Scientist: The target is a ferredoxin family protein from Betaproteobacteria: MSSSDCRHPAGVFAPVVDANRCEGKSACVAECPYDVFVVCRRERGELPQLTMLGTLKWWVHGGQQAEVLRADQCHGCGLCVSACPESAITLQRVGTGSTKS

The starting design is a 76-residue minibinder: SSSSSDDAALEELKRVFAEAKKAIKDKGKGVTKKDLDKLLKEVEDAIARKFKNKKNREEALKIAADALEEIWKAAS

Structure prediction before any mutation:
């Protein structure tokens, strides 16, 4: 019973990774108790939103970026947000319709 | 042809830096000289990993340094 009981049930919040800030450092992978993240090589075409700095950092770091693998397992703990040294992660409430079209 | 892995790495480098130069035109906001100095060091390390031949690494570094200078002028 390791439920320090994140503030929410699974599926209420989901993390969003800012690709321009992420450097592939895996702090989020290390801190998340529910294995929501993975760091892997992302193709440049998957990241059309990258700025000049983001593009060069992507190339320099071998394409390593955090991917949200199990967004539905997130409990809104905020551990990934505080752990990321680049402040690349935020939490958004699922079902607010902010990204639905 | 001869050292094809370095040729592919050089093509990728040229493409990435051209893409970065295009991106700065959009509003190259918030780029400081400190950001670019750090990035240059990271680029040097990346070239050392990506290129096998010493002369090719030197050529790649020159191309990258020239491009970063252009980017800095556009950002400032």
């Amino acid at each position: 019973m390791s439920s320090s009981d994140c503030r929410h049930p699974a599926g209420v919040f989901a993390p969003v990774v800012d690709a321009n800030r992420c450097e592939g450092k895996s702090a989020c992978v290390a801190e998340c108790p529910y294995d929501v993240f993975v760091v892997c090589r992302r193709e440049r075409g998957e990241l059309p939103q990258l700025t000049m700095l983001g593009t060069l950092k992507w190339w320099v770091h071998g394409g390593q970026q955090a991917e949200v693998l199990r967004a539905d397992q997130c409990h809104g703990c905020g551990l990934c947000v505080s752990a990321c040294p680049e402040s690349a992660i935020t939490l958004q409430r699922v079902g607010t319709g902010s990204t639905k079209s | 042809s001869s050292s094809s892995s370095d040729d592919a790495a050089l093509e990728e480098l040229k493409r990435v830096f051209a893409e970065a130069k295009k991106a700065i035109k959009d509003k190259g906001k918030g780029v400081t000289k400190k950001d670019l100095d750090k990035l240059l060091k990271e680029v040097e390390d990346a070239i050392a990993r990506k290129f096998k031949n010493k002369k090719n690494r030197e050529e790649a570094l020159k191309i990258a340094a020239d491009a970063l200078e252009e980017i800095w002028k556009a950002a400032s």

How does it sit?

Colleague: Its first two helices meet a hydrophobic helical stretch of the target carrying Met52, Leu53, Leu56, Trp59 and Val60. A loop and the third helix also reach target Met52. All structures and outcomes here are computed, not measured.

Scientist: Take the binder with glutamate in place of Val31 and valine in place of Lys50.

Colleague: Loop residue Val31 touches target Met52 and Leu53; Lys50, in helix 2, lies against target Trp59. Predicted affinity decreases sharply, and no reliable pose emerges. Charge beside hydrophobic residues or loss of lysine's reach could be responsible.

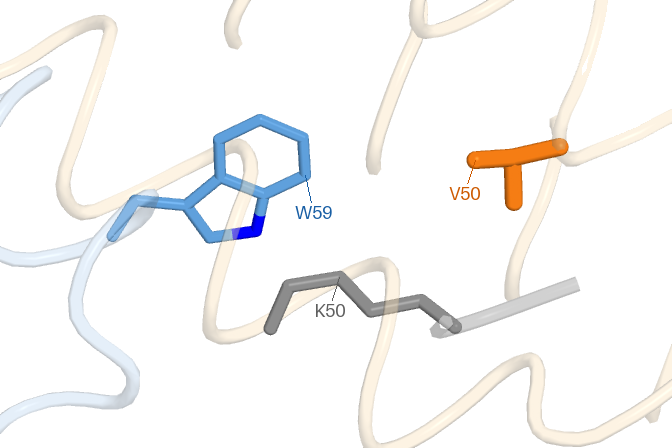
Valine in place of Lys50 near target Trp59, overlaid on the earlier pose, with old side chain gray, new orange and target residues blue. These views use one predicted model apiece and draw its polar contacts as dashes; some don't hold up in repeat predictions, and the text doesn't count them.

Scientist: What about glutamine in place of Leu13 and leucine in place of Ala23?

Colleague: Both are in helix 1, touching target Trp59 and Met52 respectively. This mutant ranks higher and becomes the best design so far. Both contacts persist, and the larger leucine may cover the methionine better, though either change could contribute.

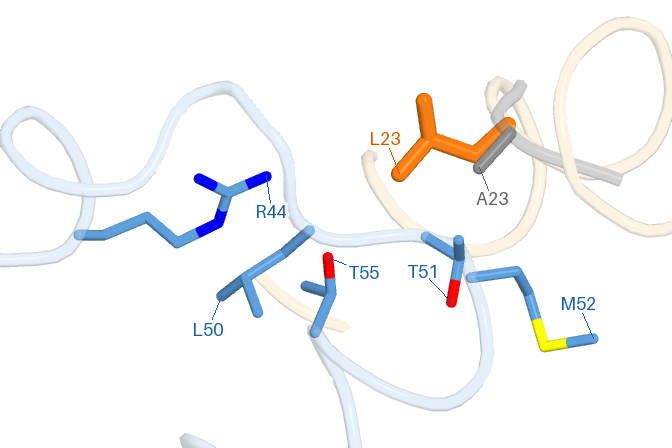
Leucine in place of Ala23, with target Leu50, Thr51 and Met52.

Scientist: Proline in place of Glu19, with histidine in place of Asp35?

Colleague: Glu19 forms a salt bridge with target Arg44, and Asp35 touches target Leu53. The predicted effect is strongly negative. Neither replacement holds a contact, and proline, lacking a backbone hydrogen-bond donor, probably distorts helix 1.

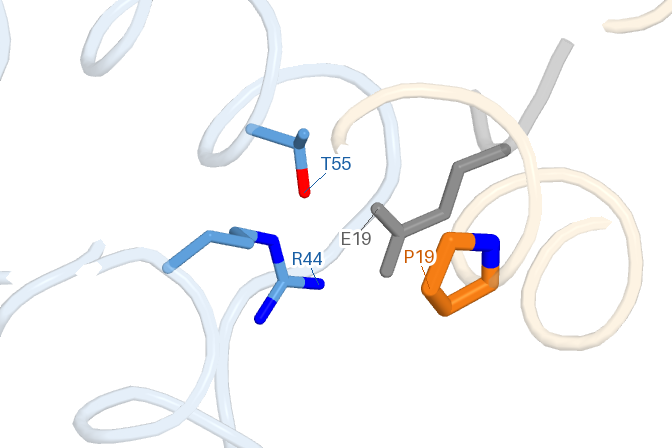
Proline in place of Glu19, with target Arg44 and Thr55.

Scientist: Alanine in place of Ile24, and isoleucine in place of Ala75?

Colleague: Ile24 grazes target Met52, while Ala75, in helix 3, has no lasting contact. The ranking hardly moves, so neither change is kept. Both replacements merely brush that methionine, suggesting peripheral positions.

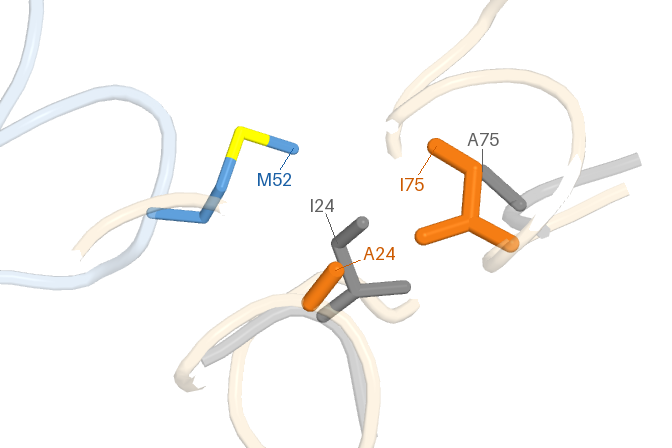
Alanine in place of Ile24 and isoleucine in place of Ala75, with target Met52.

Scientist: Isoleucine in place of Glu12, plus aspartate in place of Ile71?

Colleague: Glu12 pairs with target Arg41 and touches target Trp59; Ile71 meets target Met52. The pair is expected to reduce affinity greatly, and the pose becomes uncertain. Losing a salt bridge and putting charge in a hydrophobic contact are both plausible causes.

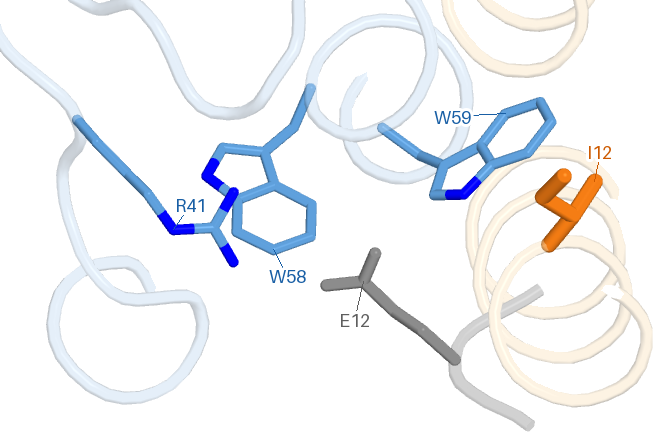
Isoleucine in place of Glu12, overlaid on the earlier pose, with target Arg41 and Trp59.

Scientist: Suppose alanine goes in place of both Val16 and Val31.

Colleague: Val16 rests on target Trp59, and Val31 on target Met52 and Leu53. Predicted affinity is about unchanged, and the valines stay. Ala16 still reaches the tryptophan, while Ala31 loosens its contacts. Binder Glu19 now touches target Thr55, perhaps compensating.

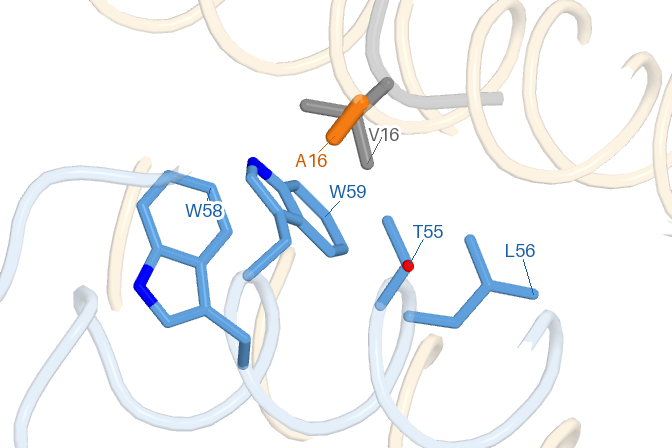
Alanine in place of Val16, with target Thr55 and Trp59.

Scientist: Now phenylalanine in place of Gln13 and Lys50, glycine in place of Leu36, and methionine in place of Arg49.

Colleague: Gln13 and Lys50 flank target Trp59, and Leu36 skims target Leu53. Arg49 and Lys50 hydrogen-bond to the target backbone at Val60 and Trp59. This mutant ranks far lower, without a dependable pose. The replacement side chains cannot make those bonds, and glycine may destabilize helix 2.

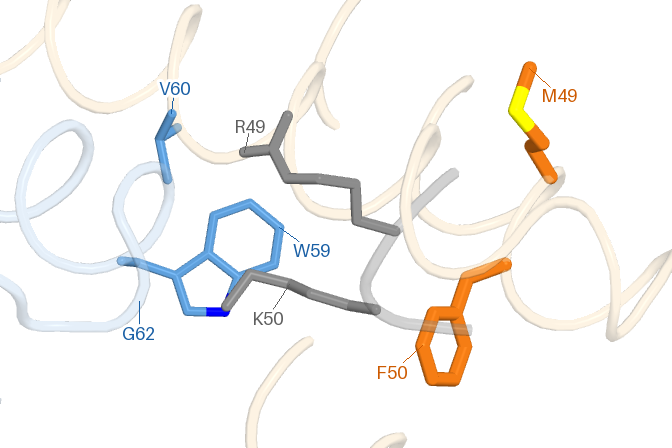
Phenylalanine in place of Lys50 and methionine in place of Arg49, overlaid on the earlier pose, with target Trp59 and Val60.

Scientist: Methionine in place of Gln13, with arginine in place of Ala65?

Colleague: Gln13 touches target Trp59; Ala65 lies off the interface. The predicted effect is neutral, so neither carries forward. Met13 keeps the contact and Arg65 makes none, suggesting methionine can stand in for the similarly sized glutamine.

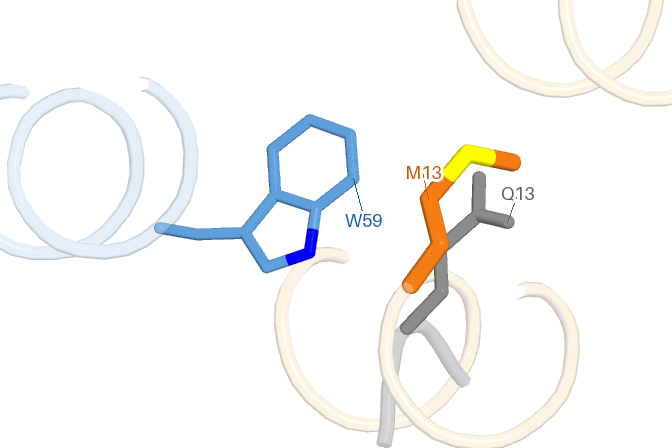
Methionine in place of Gln13, with target Trp59.

Scientist: And that methionine with isoleucine in place of Ala9, asparagine in place of Lys27, and leucine in place of Glu42?

Colleague: Ala9 has no steady partner. Loop residue Lys27 touches target Thr51 and hydrogen-bonds to target Pro48's backbone. Glu42 touches target Val60, near the like-charged target Glu23. The mutant ranks about level and is set aside. Met13 and Leu42 keep their packing, Ile9 grazes target Trp59, and Asn27 loses contact. Relieved repulsion may offset the lost bond.

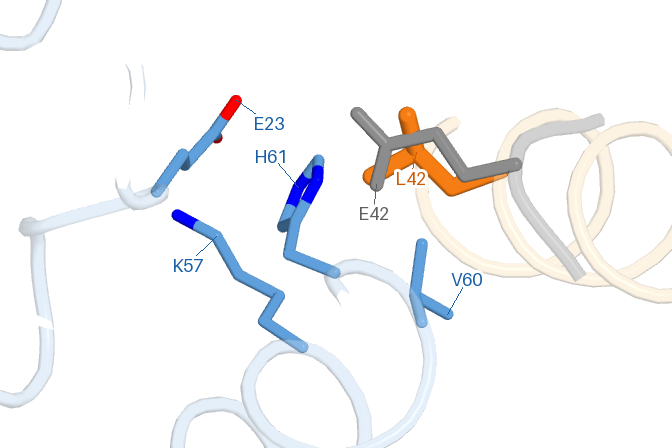
Leucine in place of Glu42, with target Glu23 and Val60.

Scientist: Proline in place of Ser2, together with alanine in place of Ile24?

Colleague: Ser2 is away from the target, and Ile24 brushes target Met52. Predicted affinity increases, making this the best design so far. The contacts are essentially unchanged and don't explain it, and Ala24 brought no gain in its earlier pairing.

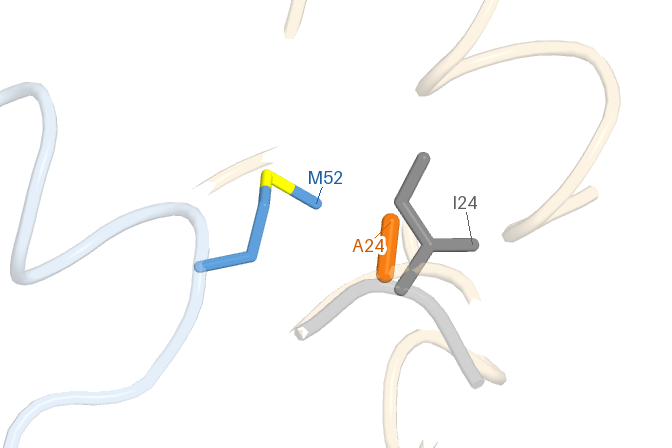
Alanine in place of Ile24, with target Met52.

Scientist: What if alanine returns in place of Leu23, and isoleucine in place of Ala24?

Colleague: Leu23 sits against target Met52, which Ala24 only skims. The mutant ranks lower. Both replacements touch that methionine, as does binder Ala20, so bulk seems more useful at position 23 than at 24.

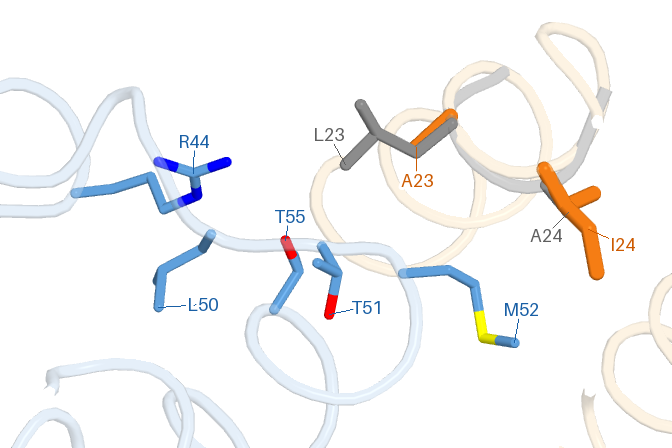
Alanine in place of Leu23 and isoleucine in place of Ala24, with target Thr51 and Met52.

Scientist: Histidine in place of Phe17, and tyrosine in place of Leu36?

Colleague: Phe17 spans target Leu56 and Trp59; Leu36 grazes target Leu53. The predicted effect is negative. His17 keeps both partners, Tyr36 has none, and binder Ile71 loses target Met52. The more polar ring may suit this hydrophobic patch less well.

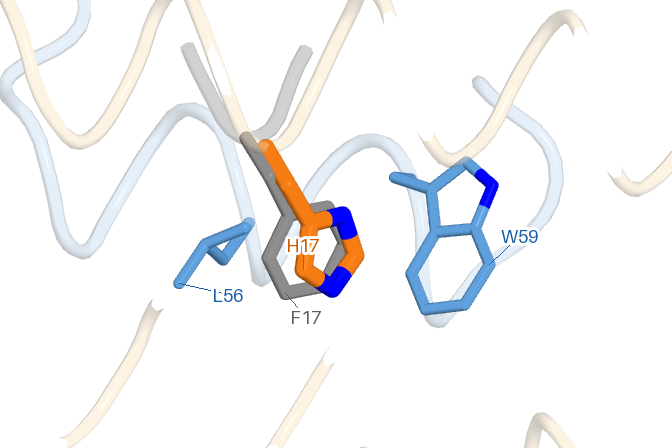
Histidine in place of Phe17, with target Leu56 and Trp59.

Scientist: Consider aspartate in place of Glu12, Ala20 and Leu36, with tyrosine in place of Glu19.

Colleague: Glu12 and Glu19 pair with target Arg41 and Arg44, Ala20 touches target Leu56, and Leu36 brushes target Leu53. Predicted affinity decreases steeply. Both original salt bridges go, and Asp36 makes no contact. Tyr19 leans on target Arg44, while Asp20 pairs with it and hydrogen-bonds to target Thr55. Those gains may not repay burying a charge against target Met52.

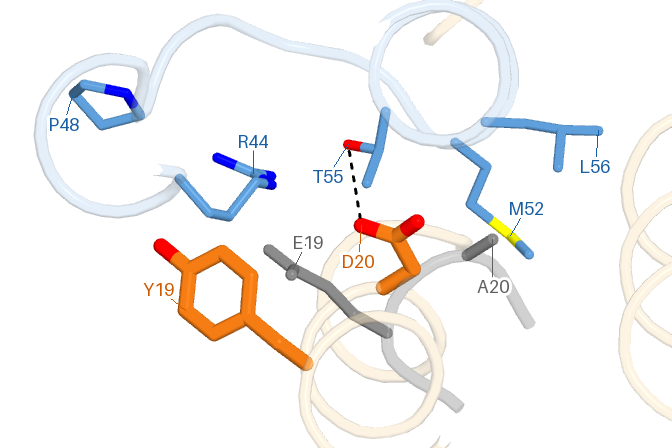
Aspartate in place of Ala20 and tyrosine in place of Glu19, with target Arg44, Met52 and Thr55.

Scientist: Phenylalanine in place of Leu23, and valine in place of Ile71?

Colleague: Both original residues contact target Met52. These changes are expected to reduce affinity. Both contacts survive, so the cause is unclear; the rigid ring or the shorter valine may fit less snugly.

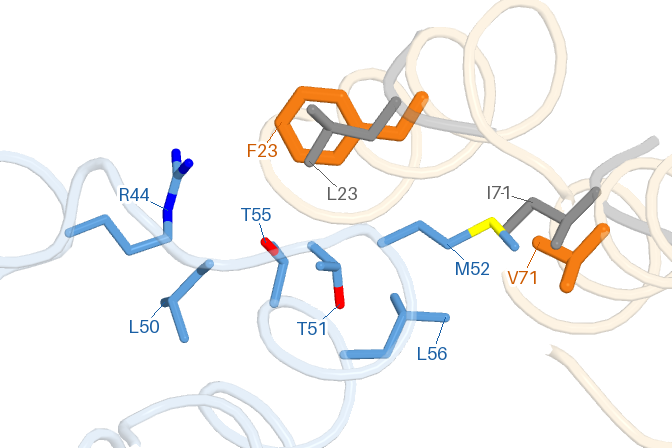
Phenylalanine in place of Leu23 and valine in place of Ile71, with target Met52 and Leu56.

Scientist: Arginine in place of Gln13, with methionine in place of Leu39?

Colleague: Gln13 touches target Trp59, and Leu39, in helix 2, touches target Leu56. The mutant ranks much lower, with no trustworthy pose. Methionine is a conservative substitution, so the long, charged arginine is the likelier cause, though it isn't isolated.

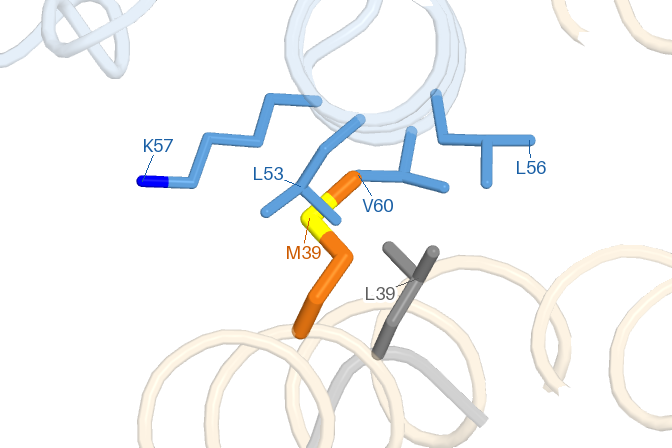
Methionine in place of Leu39, overlaid near target Leu53, Leu56 and Lys57.

Scientist: How about serine in place of Glu19, tyrosine in place of Ala24, phenylalanine in place of Leu39, and glycine in place of Ile47?

Colleague: Glu19 pairs with target Arg44 and Leu39 meets target Leu56, while Ala24 and Ile47 graze target Met52 and Trp59. The predicted effect is large and negative. Phe39 spreads across target Leu53, Leu56, Lys57 and Val60, but Tyr24 adds little, and Ser19 and Gly47 lose contact. The missing salt bridge or a glycine-weakened helix may outweigh the wider packing.

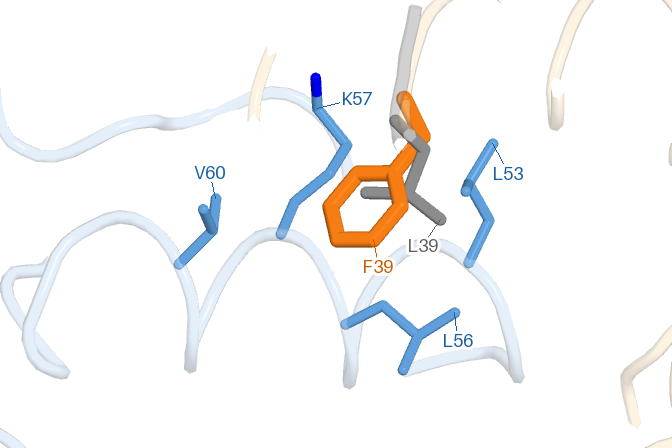
Phenylalanine in place of Leu39, with target Leu53, Leu56, Lys57 and Val60.

Scientist: Alanine in place of Val16, this time with proline in place of Ala46?

Colleague: Val16 now touches target Thr55, Trp58 and Trp59, and Ala46 touches target Val60. Predicted affinity decreases. Ala16 retains only target Trp59; Pro46 gains that contact, but binder Lys50 stops packing there. Since Ala16 was tolerated earlier, proline straining helix 2 seems the likelier cause.

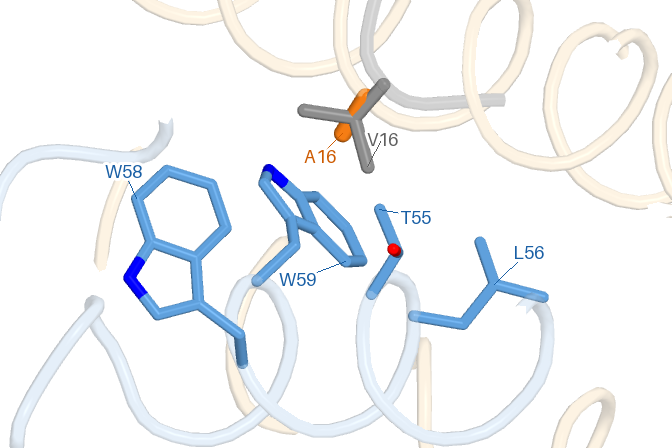
Alanine in place of Val16, with target Thr55, Trp58 and Trp59.

Scientist: Glutamate in place of Ser5, glutamine in place of Glu19, and methionine in place of Leu39 and Ile71?

Colleague: Ser5 makes no steady contact. Glu19, Leu39 and Ile71 meet target Arg44, Leu56 and Met52 respectively. The combination is expected to enhance affinity and becomes the best design so far. Glu5 stays clear, and Gln19 holds the arginine through a hydrogen bond. Met39 adds target Leu53 and Lys57, and Met71 adds target Leu56. Flexible methionines may fill the interface better, though no single change can be credited.

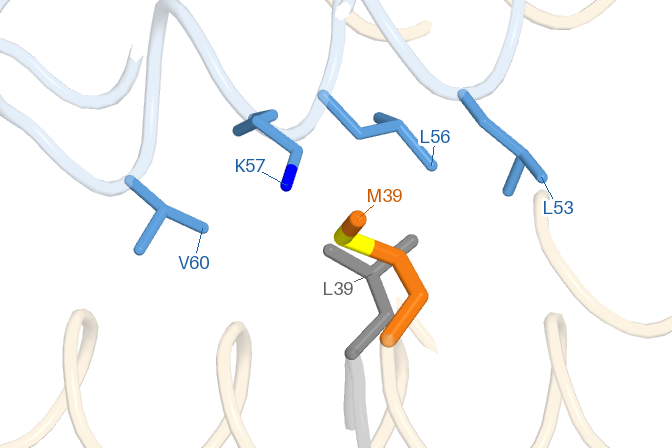
Methionine in place of Leu39, with target Leu53, Leu56 and Lys57.

Scientist: Glutamine in place of Ala20, tryptophan in place of Leu23, methionine in place of Leu36, and leucine in place of Lys50?

Colleague: Ala20 touches target Leu56, Leu23 covers target Thr51 and Met52, and Leu36 skims target Leu53. Lys50 lies along target Trp59 and bonds to its backbone. The mutant ranks far lower, and its placement is uncertain. Crowding at positions 20 and 23, or the lost hydrogen bond, could explain it.

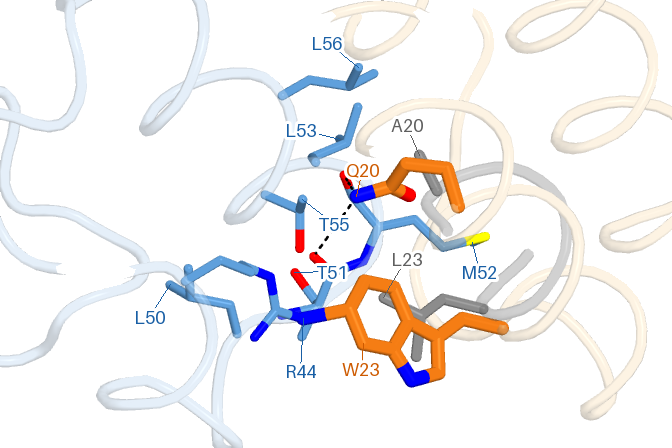
Glutamine in place of Ala20 and tryptophan in place of Leu23, overlaid on the earlier pose, with target Thr51, Met52 and Leu56.

Scientist: Which design comes out best overall?

Colleague: The one carrying Pro2, Glu5, Gln13, Gln19, Leu23, Ala24, Met39 and Met71. It ranks far higher than the start, with a confidently predicted interface: SPSSEDDAALEEQKRVFAQAKKLAKDKGKGVTKKDLDKMLKEVEDAIARKFKNKKNREEALKIAADALEEMWKAAS

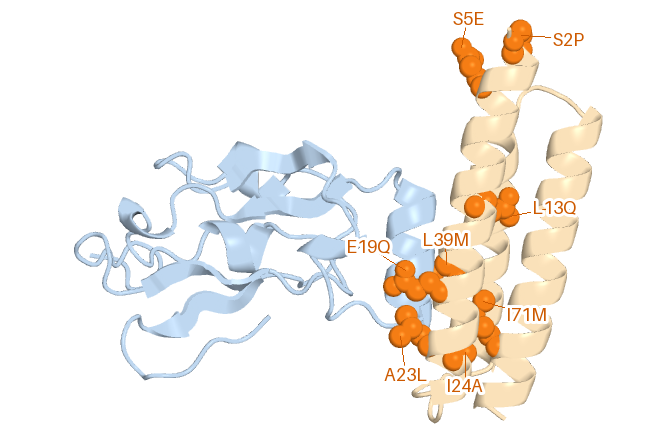
The final complex, with target pale blue, binder pale orange and side chains differing from the start as orange spheres.

Scientist: So what does this target want from a binder?

Colleague: The predictions favor hydrophobic cover for target Met52, Leu53 and Leu56, supplied by binder Phe17, Leu23, Val31, Met39 and Met71, with a small alanine at 20. Target Trp59 is surrounded by binder Val16, Phe17 and a medium-sized, uncharged residue at 13. At the edges, they favor binder Glu12 for target Arg41, a hydrogen-bond acceptor at 19 for target Arg44, and Arg49 and Lys50 for the target backbone.

They disfavor proline or glycine within the contacting stretches of helix, new charges against the hydrophobic patch, large rings at binder position 23, and replacing Lys50 with a hydrophobic residue. Because the changes came in groups, each of these preferences is an inference.